Side-chain changes in a minibinder against a bacterial STAS/SEC14 protein

The target was a bacterial STAS/SEC14 domain-containing protein: MSTVKLEVQLSSEALFQAVQQLNEPDFDKFVSQVIILHTQRKAAKLIKEEAELFLKNNPDISDNTQIYYNQLIAKADEENLTDEEYRELLRLSEQIDQLQAHRFEYLADLAHLHGVSLMELMKNLGFQT

The starting design was a 70-residue minibinder: QAMVTYIVRTLIRRLRFHRKHGQRRMLARTYKVAKKVLAAVLSSDEPFSDELKDAIEQLQDILDKIAADN

This is the structural model for those sequences.
């Protein structure tokens, strides 16, 4: 004798009917859990909307700038930089870090303000599959 | 966890670069930001991937070195 696992797709109507059959303590517990879930979803939506507005108004460096910076870093690793290229690397590093530090600080501050970890915040923004 | 790992690794590279090249003002700013990011990462109840654990350890190491320089 063996058991077989079957997956059943349940509509919201079927779930509601099942919930109606719960005894009073189980029903109260389920309702409390649903309220918590709903509150968490609403909070996540508000956080996402705020973060999306911030990121729209504070764009990261352009792809071309990133590519050029990476090329200079590669030349530095090969000890092929001229003095002029080294000065340009330092200027670009300061420019890039000012933008990235601003964005990273905002994200950390937003996570702290809303009592979530940075992991939770990144999930809300859709950076995890 | 991939995006968080990217953020942490980027901060490590920036801290090392600023320290190596004597960019004291940028080092101080990036140090502050890195401390905030680390706190936000460590507040998670979820287990970290091996890659993220390694990045966190490297970030803590460079932050400790920078603090000792003061």
């Amino acid at each position: 004798m063996s058991t077989v696992k079957l997956e059943v797709q349940l509509s919201s109507e079927a779930l509601f009917q099942a919930v109606q059959q719960l005894n009073e303590p189980d029903f109260d517990k389920f309702v409390s859990q649903v309220i918590i879930l709903h509150t968490q979803r609403k909070a996540a939506k508000l956080i996402k909307e705020e973060a999306e507005l911030f990121l729209k108004n504070n764009p990261d460096i352009s792809d071309n700038t990133q590519i050029y910076y990476n090329q200079l870093i590669a030349k530095a690793d090969e000890e092929n930089l001229t003095d002029e290229e080294y000065r340009e690397l330092l200027r670009l590093s300061e420019q890039i870090d000012q933008l990235q530090a601003h964005r990273f600080e905002y994200l950390a501050d937003l996570a702290h303000l809303h009592g979530v970890s940075l992991m939770e915040l990144m999930k809300n923004l859709g950076f995890q599959t | 966890q991939a995006m968080v790992t990217y953020i942490v690794r980027t901060l490590i590279r920036r801290l090392r670069f600023h320290r190596k090249h004597g960019q004291r003002r940028m080092l101080a700013r990036t140090y502050k930001v890195a401390k905030k990011v680390l706190a936000a990462v460590l507040s998670s109840d979820e287990p970290f991937s091996d890659e993220l654990k390694d990045a966190i350890e490297q970030l803590q190491d460079i932050l400790d070195k920078i603090a000792a320089d003061n």

The site was mostly helical. It ran from the target's Tyr86, Leu89 and Leu90, through an acidic stretch around Glu94 and Asp97, to a hydrophobic patch of Phe104, Leu118, Met119 and Met122, bordered by Glu105 and Asp109. The binder covered it mainly with the first two of its three helices.

All structures and outcomes here were computed, and none was measured in an experiment. Each step altered the binder and was compared with the baseline, meaning the best design up to that point.

Step 1. Val33Glu put an acid on the binder's second helix, where valine had rested against the target's Ala101, Phe104 and Glu105. Under this change, predicted affinity fell sharply, and no reliable bound structure emerged. The likely cause was a charge forced into a partly buried spot beside another negative charge. Valine stayed.

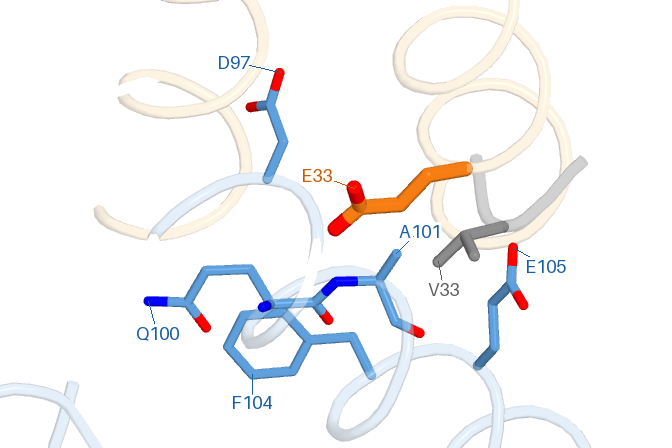
Val33Glu, with the old side chain in gray, the new one in orange, and target residues including Ala101, Phe104 and Glu105 in blue. In every panel, a dashed line is a polar contact in that particular model; the discussion ignores those that don't recur across predictions.

Step 2. Met26Tyr replaced a flexible second-helix side chain that lay along the target's Glu94 and Asp97. When it was introduced, we saw looser predicted binding, so methionine was kept. The tyrosine touched Glu94 and Gln98 but left Asp97, and the binder's Arg14 lost its hydrogen bond to target Tyr69. The rigid ring may have nudged the neighboring interface out of place.

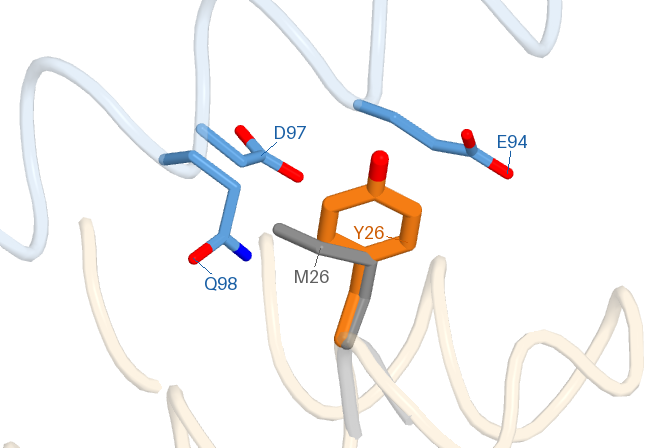
Met26Tyr beside the target's Glu94, Asp97 and Gln98.

Step 3. Gln1Gly, Ile7Leu, Phe17Met and Met26Leu came together. Gln1 had touched target Met119, and Met26 the target's Glu94 and Asp97. On the first helix, Ile7 had met target Phe104, while Phe17 sat among the target's Ile73, Leu89, Leu90 and Ser93. Following these changes, the binder was predicted to bind far more weakly, and the set was dropped. It could not be placed on the target with confidence. Hydrophobic contacts depend on shape, so even mild swaps may have spoiled the fit, though none could be singled out.

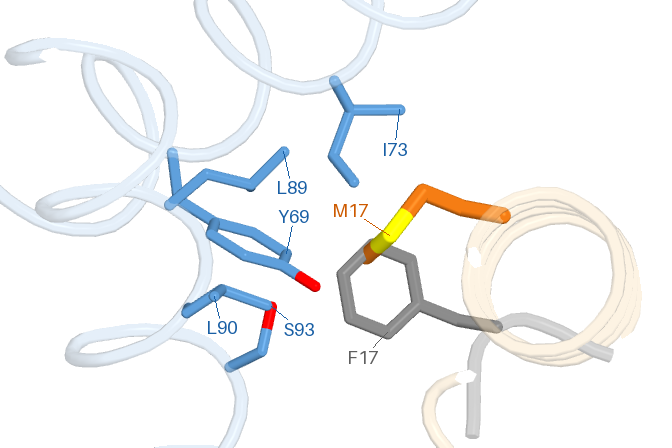
Phe17Met among the target's Ile73, Leu89, Leu90 and Ser93.

Step 4. Gln1Asp and Ala2Ser altered the N-terminus, and Arg29Ala and Ala40Thr the second helix. On the target, Gln1 had contacted Met119, Ala2 had grazed Gln128, and Arg29 had brushed Gln98, Ala101 and His102. Ala40 had sat against target Ala108, its backbone hydrogen-bonded to that of Leu118. Under this set, modelled affinity hardly moved, and the baseline stood. Asp1 and Ala29 had no lasting partners, Ser2 reached target Thr129, and Thr40 kept alanine's contacts. Small gains and losses may have cancelled.

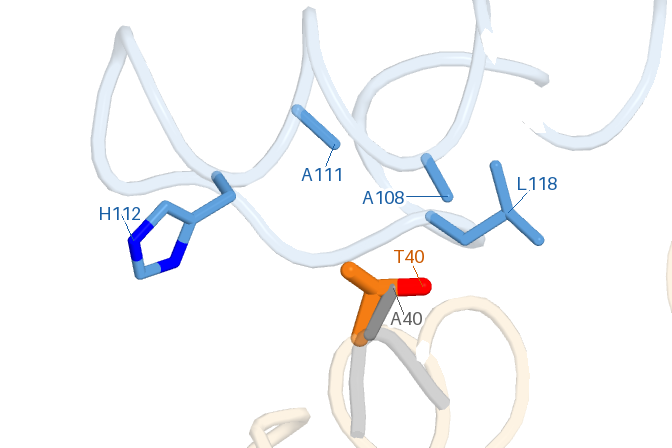
Ala40Thr near the target's Ala108, Ala111, His112 and Leu118.

Step 5. His21Arg changed a first-helix residue that both leaned on and hydrogen-bonded to the target's Tyr86. With arginine introduced, the prediction was much looser binding, and histidine remained. There was no dependable complex to inspect, but a long, charged chain plausibly could not reproduce the fit of the compact ring.

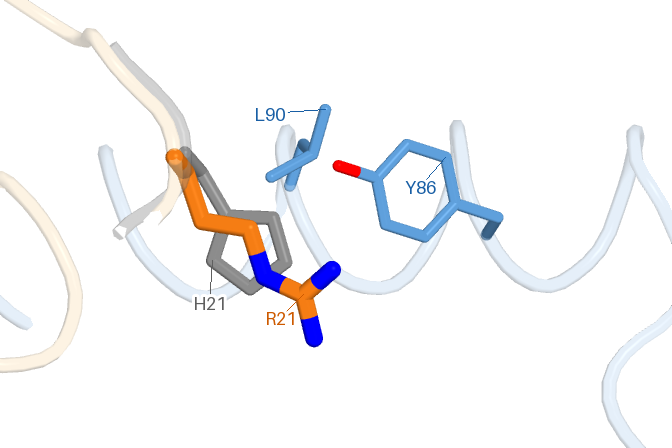
His21Arg next to the target's Tyr86 and Leu90.

Step 6. Arg14Gln removed a first-helix charge that had formed a salt bridge with target Asp97 and a hydrogen bond with Tyr69. Following this change, the binder was predicted to bind more strongly, and it became the baseline. Gln14 lay against Asp97 and hydrogen-bonded to target Gln100, while the binder's Arg13 took over the salt bridge. Farther off, binder Val4 lost touch with target Met122. The gain probably came from finding a new polar partner while a neighbor kept the acid paired.

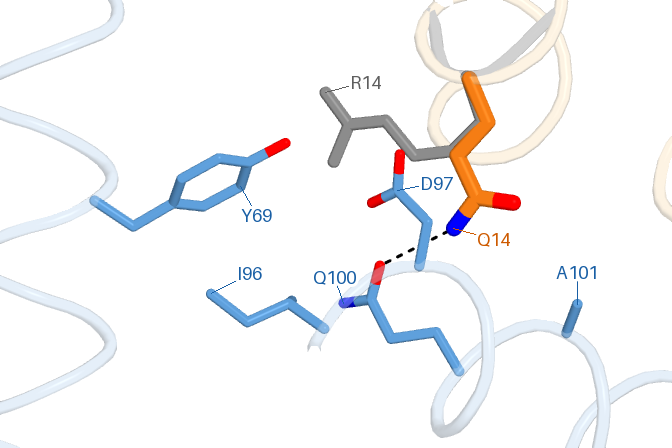
Arg14Gln with the target's Tyr69, Asp97 and Gln100.

Step 7. Ser43Ala took a hydroxyl from the end of the second helix, where serine had only skimmed the target's Val116 and Ser117. Under this change, computed affinity stayed about level, so it was not adopted. Alanine settled against Ser117, a contact apparently too peripheral to matter.

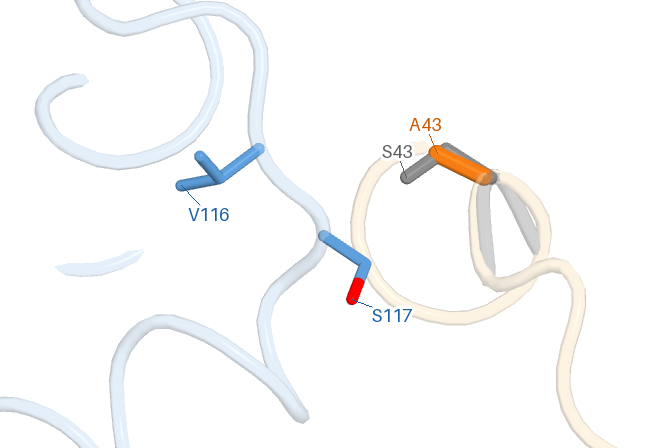
Ser43Ala beside the target's Val116 and Ser117.

Step 8. Met3Tyr, His18Arg, Gln23Asp and Val37Gln were spread across the interface. On the target, Met3 had covered Met122 and Phe127, His18 had hydrogen-bonded to Asp97, the loop residue Gln23 had bonded to Ser93 and Glu94, and Val37 had touched Phe104. When these were introduced, we saw far looser predicted binding, and all were discarded. No trustworthy binding mode was found. An acid near target Glu94 and a polar group against Phe104 were reasonable suspects, but so were the two bulkier residues.

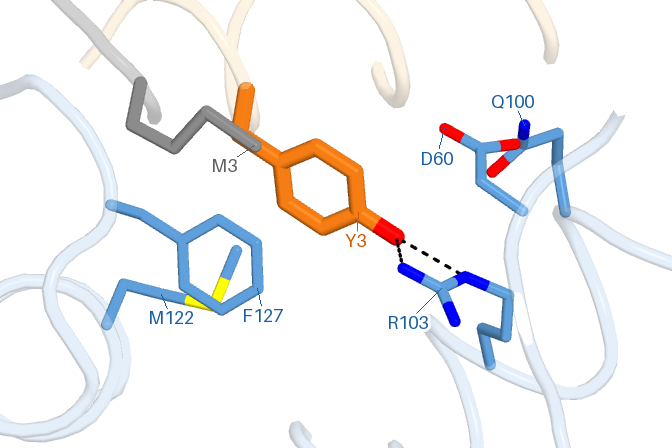
Met3Tyr with the target's Arg103, Met122 and Phe127.

Step 9. Gln23Asn shortened the loop side chain that hydrogen-bonded to the target's Ser93 and Glu94. Following this change, the binder was expected to bind about as strongly as before, and the baseline held. Asn23 only grazed Glu94, while binder His18 gained a contact with Ser93. The lost bonds may have been worth little, as is common where water competes for them.

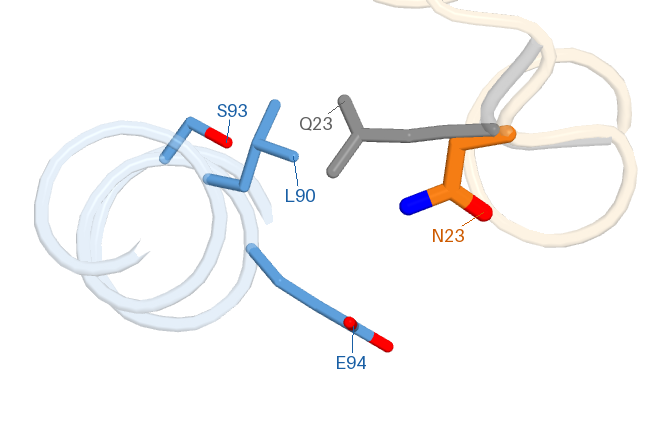
Gln23Asn near the target's Leu90, Ser93 and Glu94.

Step 10. His21Ile put a branched hydrocarbon where histidine hydrogen-bonded to target Tyr86 and, in this baseline, also touched Leu90. Under this change, predicted affinity moved downward, and histidine was retained. Isoleucine lost Tyr86 and scarcely reached Leu90. The binder's Phe17 also let go of Leu90, although its Val4 regained target Met122. Together with the arginine result, this suggested that the position needed histidine's pairing of ring shape and hydrogen bonding.

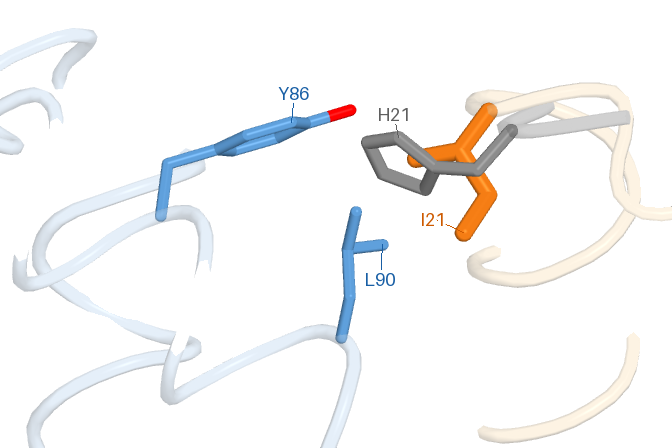
His21Ile next to the target's Tyr86 and Leu90.

Step 11. Ala34Gly trimmed a second-helix residue that had no persistent contact with the target. Introducing it left modelled binding steady, and it was not carried forward. Glycine made no lasting contact either, though the binder's Val4 and Ser44 picked up target Met122 and Met119, respectively. Glycine tends to destabilize helices, but any such cost seemed small or offset here.

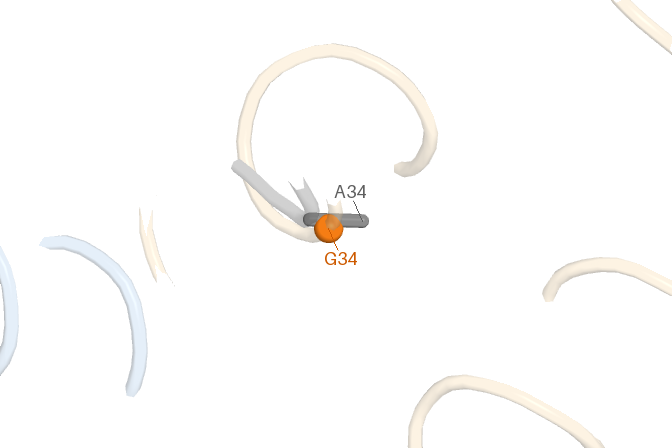
Ala34Gly, with no target residue near enough to be shown.

Step 12. Arg29Glu reversed the charge of a residue that now hydrogen-bonded to the backbone of target Gln98. Following the reversal, predicted binding was about as strong as before, and arginine stayed. Glu29 merely brushed Gln98, and binder Met3 lost target Phe127. A new salt bridge from binder Arg25 to target Glu94 may have compensated.

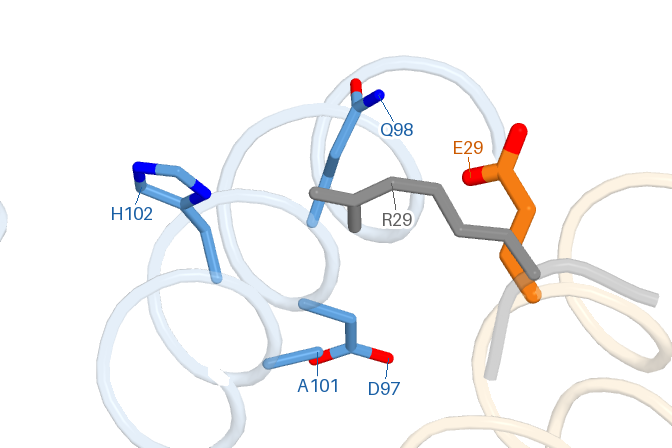
Arg29Glu near the target's Gln98, Ala101 and His102.

Step 13. Gln1Met, Gln23Asn, Lys35Arg and Ala40Ser were made together. On the target, Gln1 had touched Met119, Gln23 had bonded to Ser93 and Glu94, and Ala40 had met Ala108 and the Leu118 backbone. Lys35, on the second helix, had no regular partner. Under these changes, predicted affinity rose greatly, and all four entered the baseline. Ser40 hydrogen-bonded to the Leu118 backbone, Met1 and Asn23 only skimmed target Gln128 and Glu94, and Arg35 stayed unengaged. The binder's Ala2 and Val4 gained target Thr129 and Met122, and its Met3 formed a backbone hydrogen bond with Gln128, while its Val37 left target Phe104. A better-seated N-terminus and the serine's bond were both plausible contributors, but no single change could be credited, and Gln23Asn alone had been neutral.

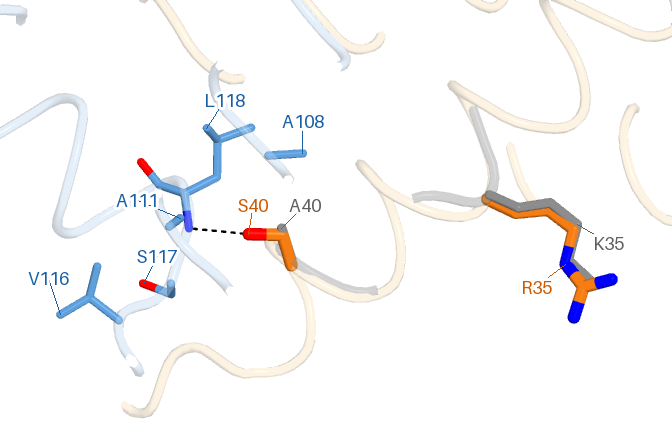
Ala40Ser and Lys35Arg, with the target's Ala108, Ser117 and Leu118.

Step 14. Arg29Tyr replaced an arginine that, in the new baseline, formed a salt bridge with target Glu105. When tyrosine was introduced, we saw steady predicted binding, and the baseline was unchanged. The ring lay on target Ala101 and hydrogen-bonded to Glu105. Binder Arg25 gained a bond to target Gln98, while binder Lys36 stopped resting on Glu105. This looked like an even trade.

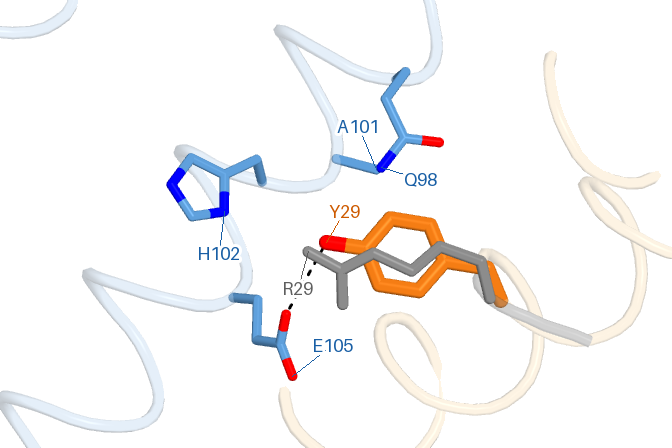
Arg29Tyr beside the target's Gln98, Ala101 and Glu105.

Step 15. Met1Gln, Gln14Met, His21Arg and Arg29Glu were combined. On the target, Met1 had grazed Gln128, Gln14 had engaged Asp97 and Gln100, His21 had held Tyr86 and Leu90, and Arg29 had paired with Glu105. Following these changes, the binder was computed to bind much more weakly, and none was kept. Gln1 returned to target Met119, Met14 lay along Asp97, Gln100 and Ala101 without a hydrogen bond, Arg21 touched Tyr86 without one, and Glu29 sat near the like-charged Glu105. The binder's Ala2, Met3 and Tyr6 lost their links to target Thr129, Gln128 and Gln100. His21Arg was a likely contributor, having been costly alone, but repulsion and the loosened N-terminus may have added to it.

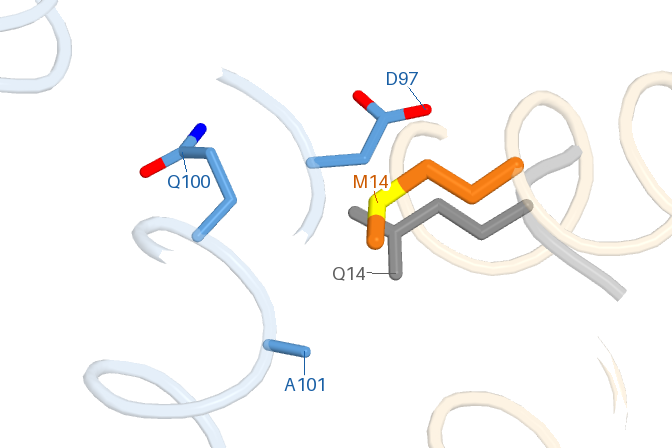
Gln14Met with the target's Asp97, Gln100 and Ala101.

Step 16. Tyr6Gln, Met26Leu, Arg29His and Leu52Phe involved all three helices. On the target, Tyr6 had hydrogen-bonded to Gln100, Met26 had spanned Glu94, Asp97 and Gln98, Arg29 had paired with Glu105, and Leu52 had touched Met119. Introducing them gave much looser modelled binding, so the baseline stood. Gln6 lost its hold, Leu26 kept only Glu94, His29 just brushed Asp97 and Gln98, and Phe52 stayed on Met119. Binder Met3 lost its bond to target Gln128, and binder His18 its contact with Ser93. The shorter side chains may have lacked the reach, though their effects could not be separated.

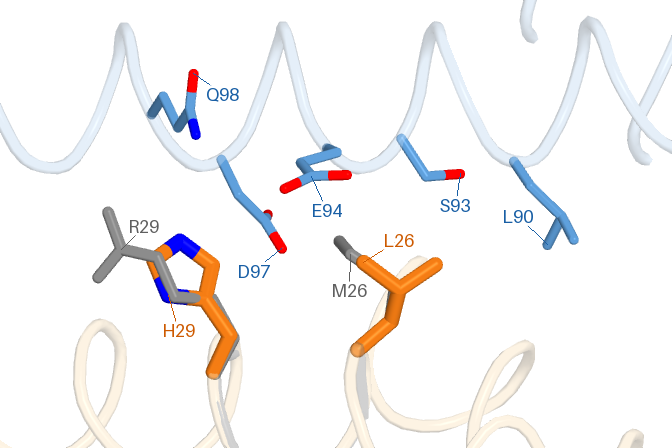
Met26Leu and Arg29His near the target's Glu94, Asp97 and Gln98, with the old binder overlaid on the new pose.

Step 17. Gln14Ile, Phe17Gln, Asn23Ile and Lys36His arrived as a set. On the target, Gln14 had engaged Asp97 and Gln100, Phe17 had covered Leu89, Leu90 and Ser93, Asn23 had skimmed Glu94, and Lys36 had formed salt bridges with Glu105 and Asp109. Under these changes, predicted affinity declined, and they were set aside. Ile14 kept only Asp97, Gln17 shifted to target Tyr69 and Ile73, and Ile23 found Leu90. His36 touched target Ala108 and hydrogen-bonded to Asp109, but the salt bridges were gone. Binder Arg13 and His21 lost their bonds to target Tyr69 and Tyr86. Together these losses apparently outweighed a new salt bridge from binder Lys20 to target Asp77 and the return of binder Val37 to Phe104.

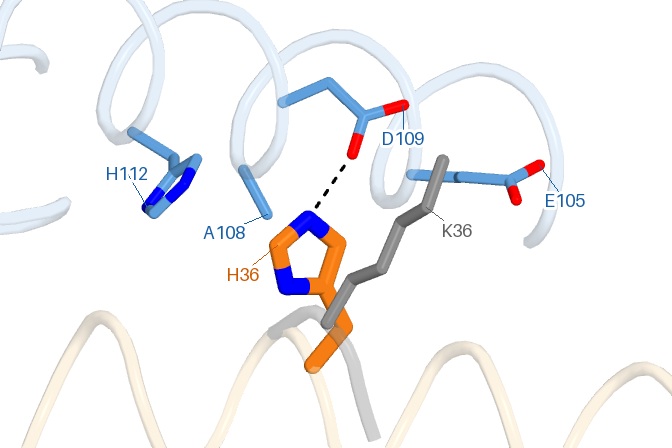
Lys36His beside the target's Glu105, Ala108 and Asp109.

The best design overall came from step 13. It carried Gln1Met, Arg14Gln, Gln23Asn, Lys35Arg and Ala40Ser, and was predicted to bind far better than the start, with a confidently modelled interface.

Its sequence was: MAMVTYIVRTLIRQLRFHRKHGNRRMLARTYKVARKVLASVLSSDEPFSDELKDAIEQLQDILDKIAADN

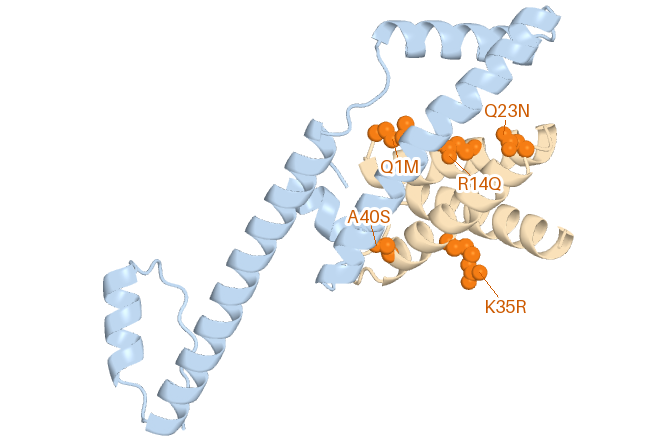
The whole final complex, with the target in pale blue, the binder in pale orange, and side chains that differ from the start as orange spheres.

For this target, the predictions favored a binder with a hydrophobic face. Its Ile7, Thr10, Leu11 and Val33 surrounded target Phe104, while its Met3, Val4, Val41 and Leu52 covered the patch around target Leu118, Met119 and Met122. At the other end, they favored the binder's rings, Phe17 against target Leu89 and Leu90, and His21 bonded to Tyr86.

Between these regions, they preferred a neutral hydrogen-bonding glutamine at binder position 14 and a long, flexible methionine at 26, with the binder's Arg13, Arg25 and Lys36 meeting the target's acids. Bonds from binder Ser40 and Met3 to the target backbone accompanied the largest predicted gain, though neither was isolated. Binder positions 23, 29, 34 and 43 tolerated the single changes tried. The predictions argued against an acid at 33, tyrosine at 26, and arginine or isoleucine at 21, and against reshaping several well-seated contacts at once.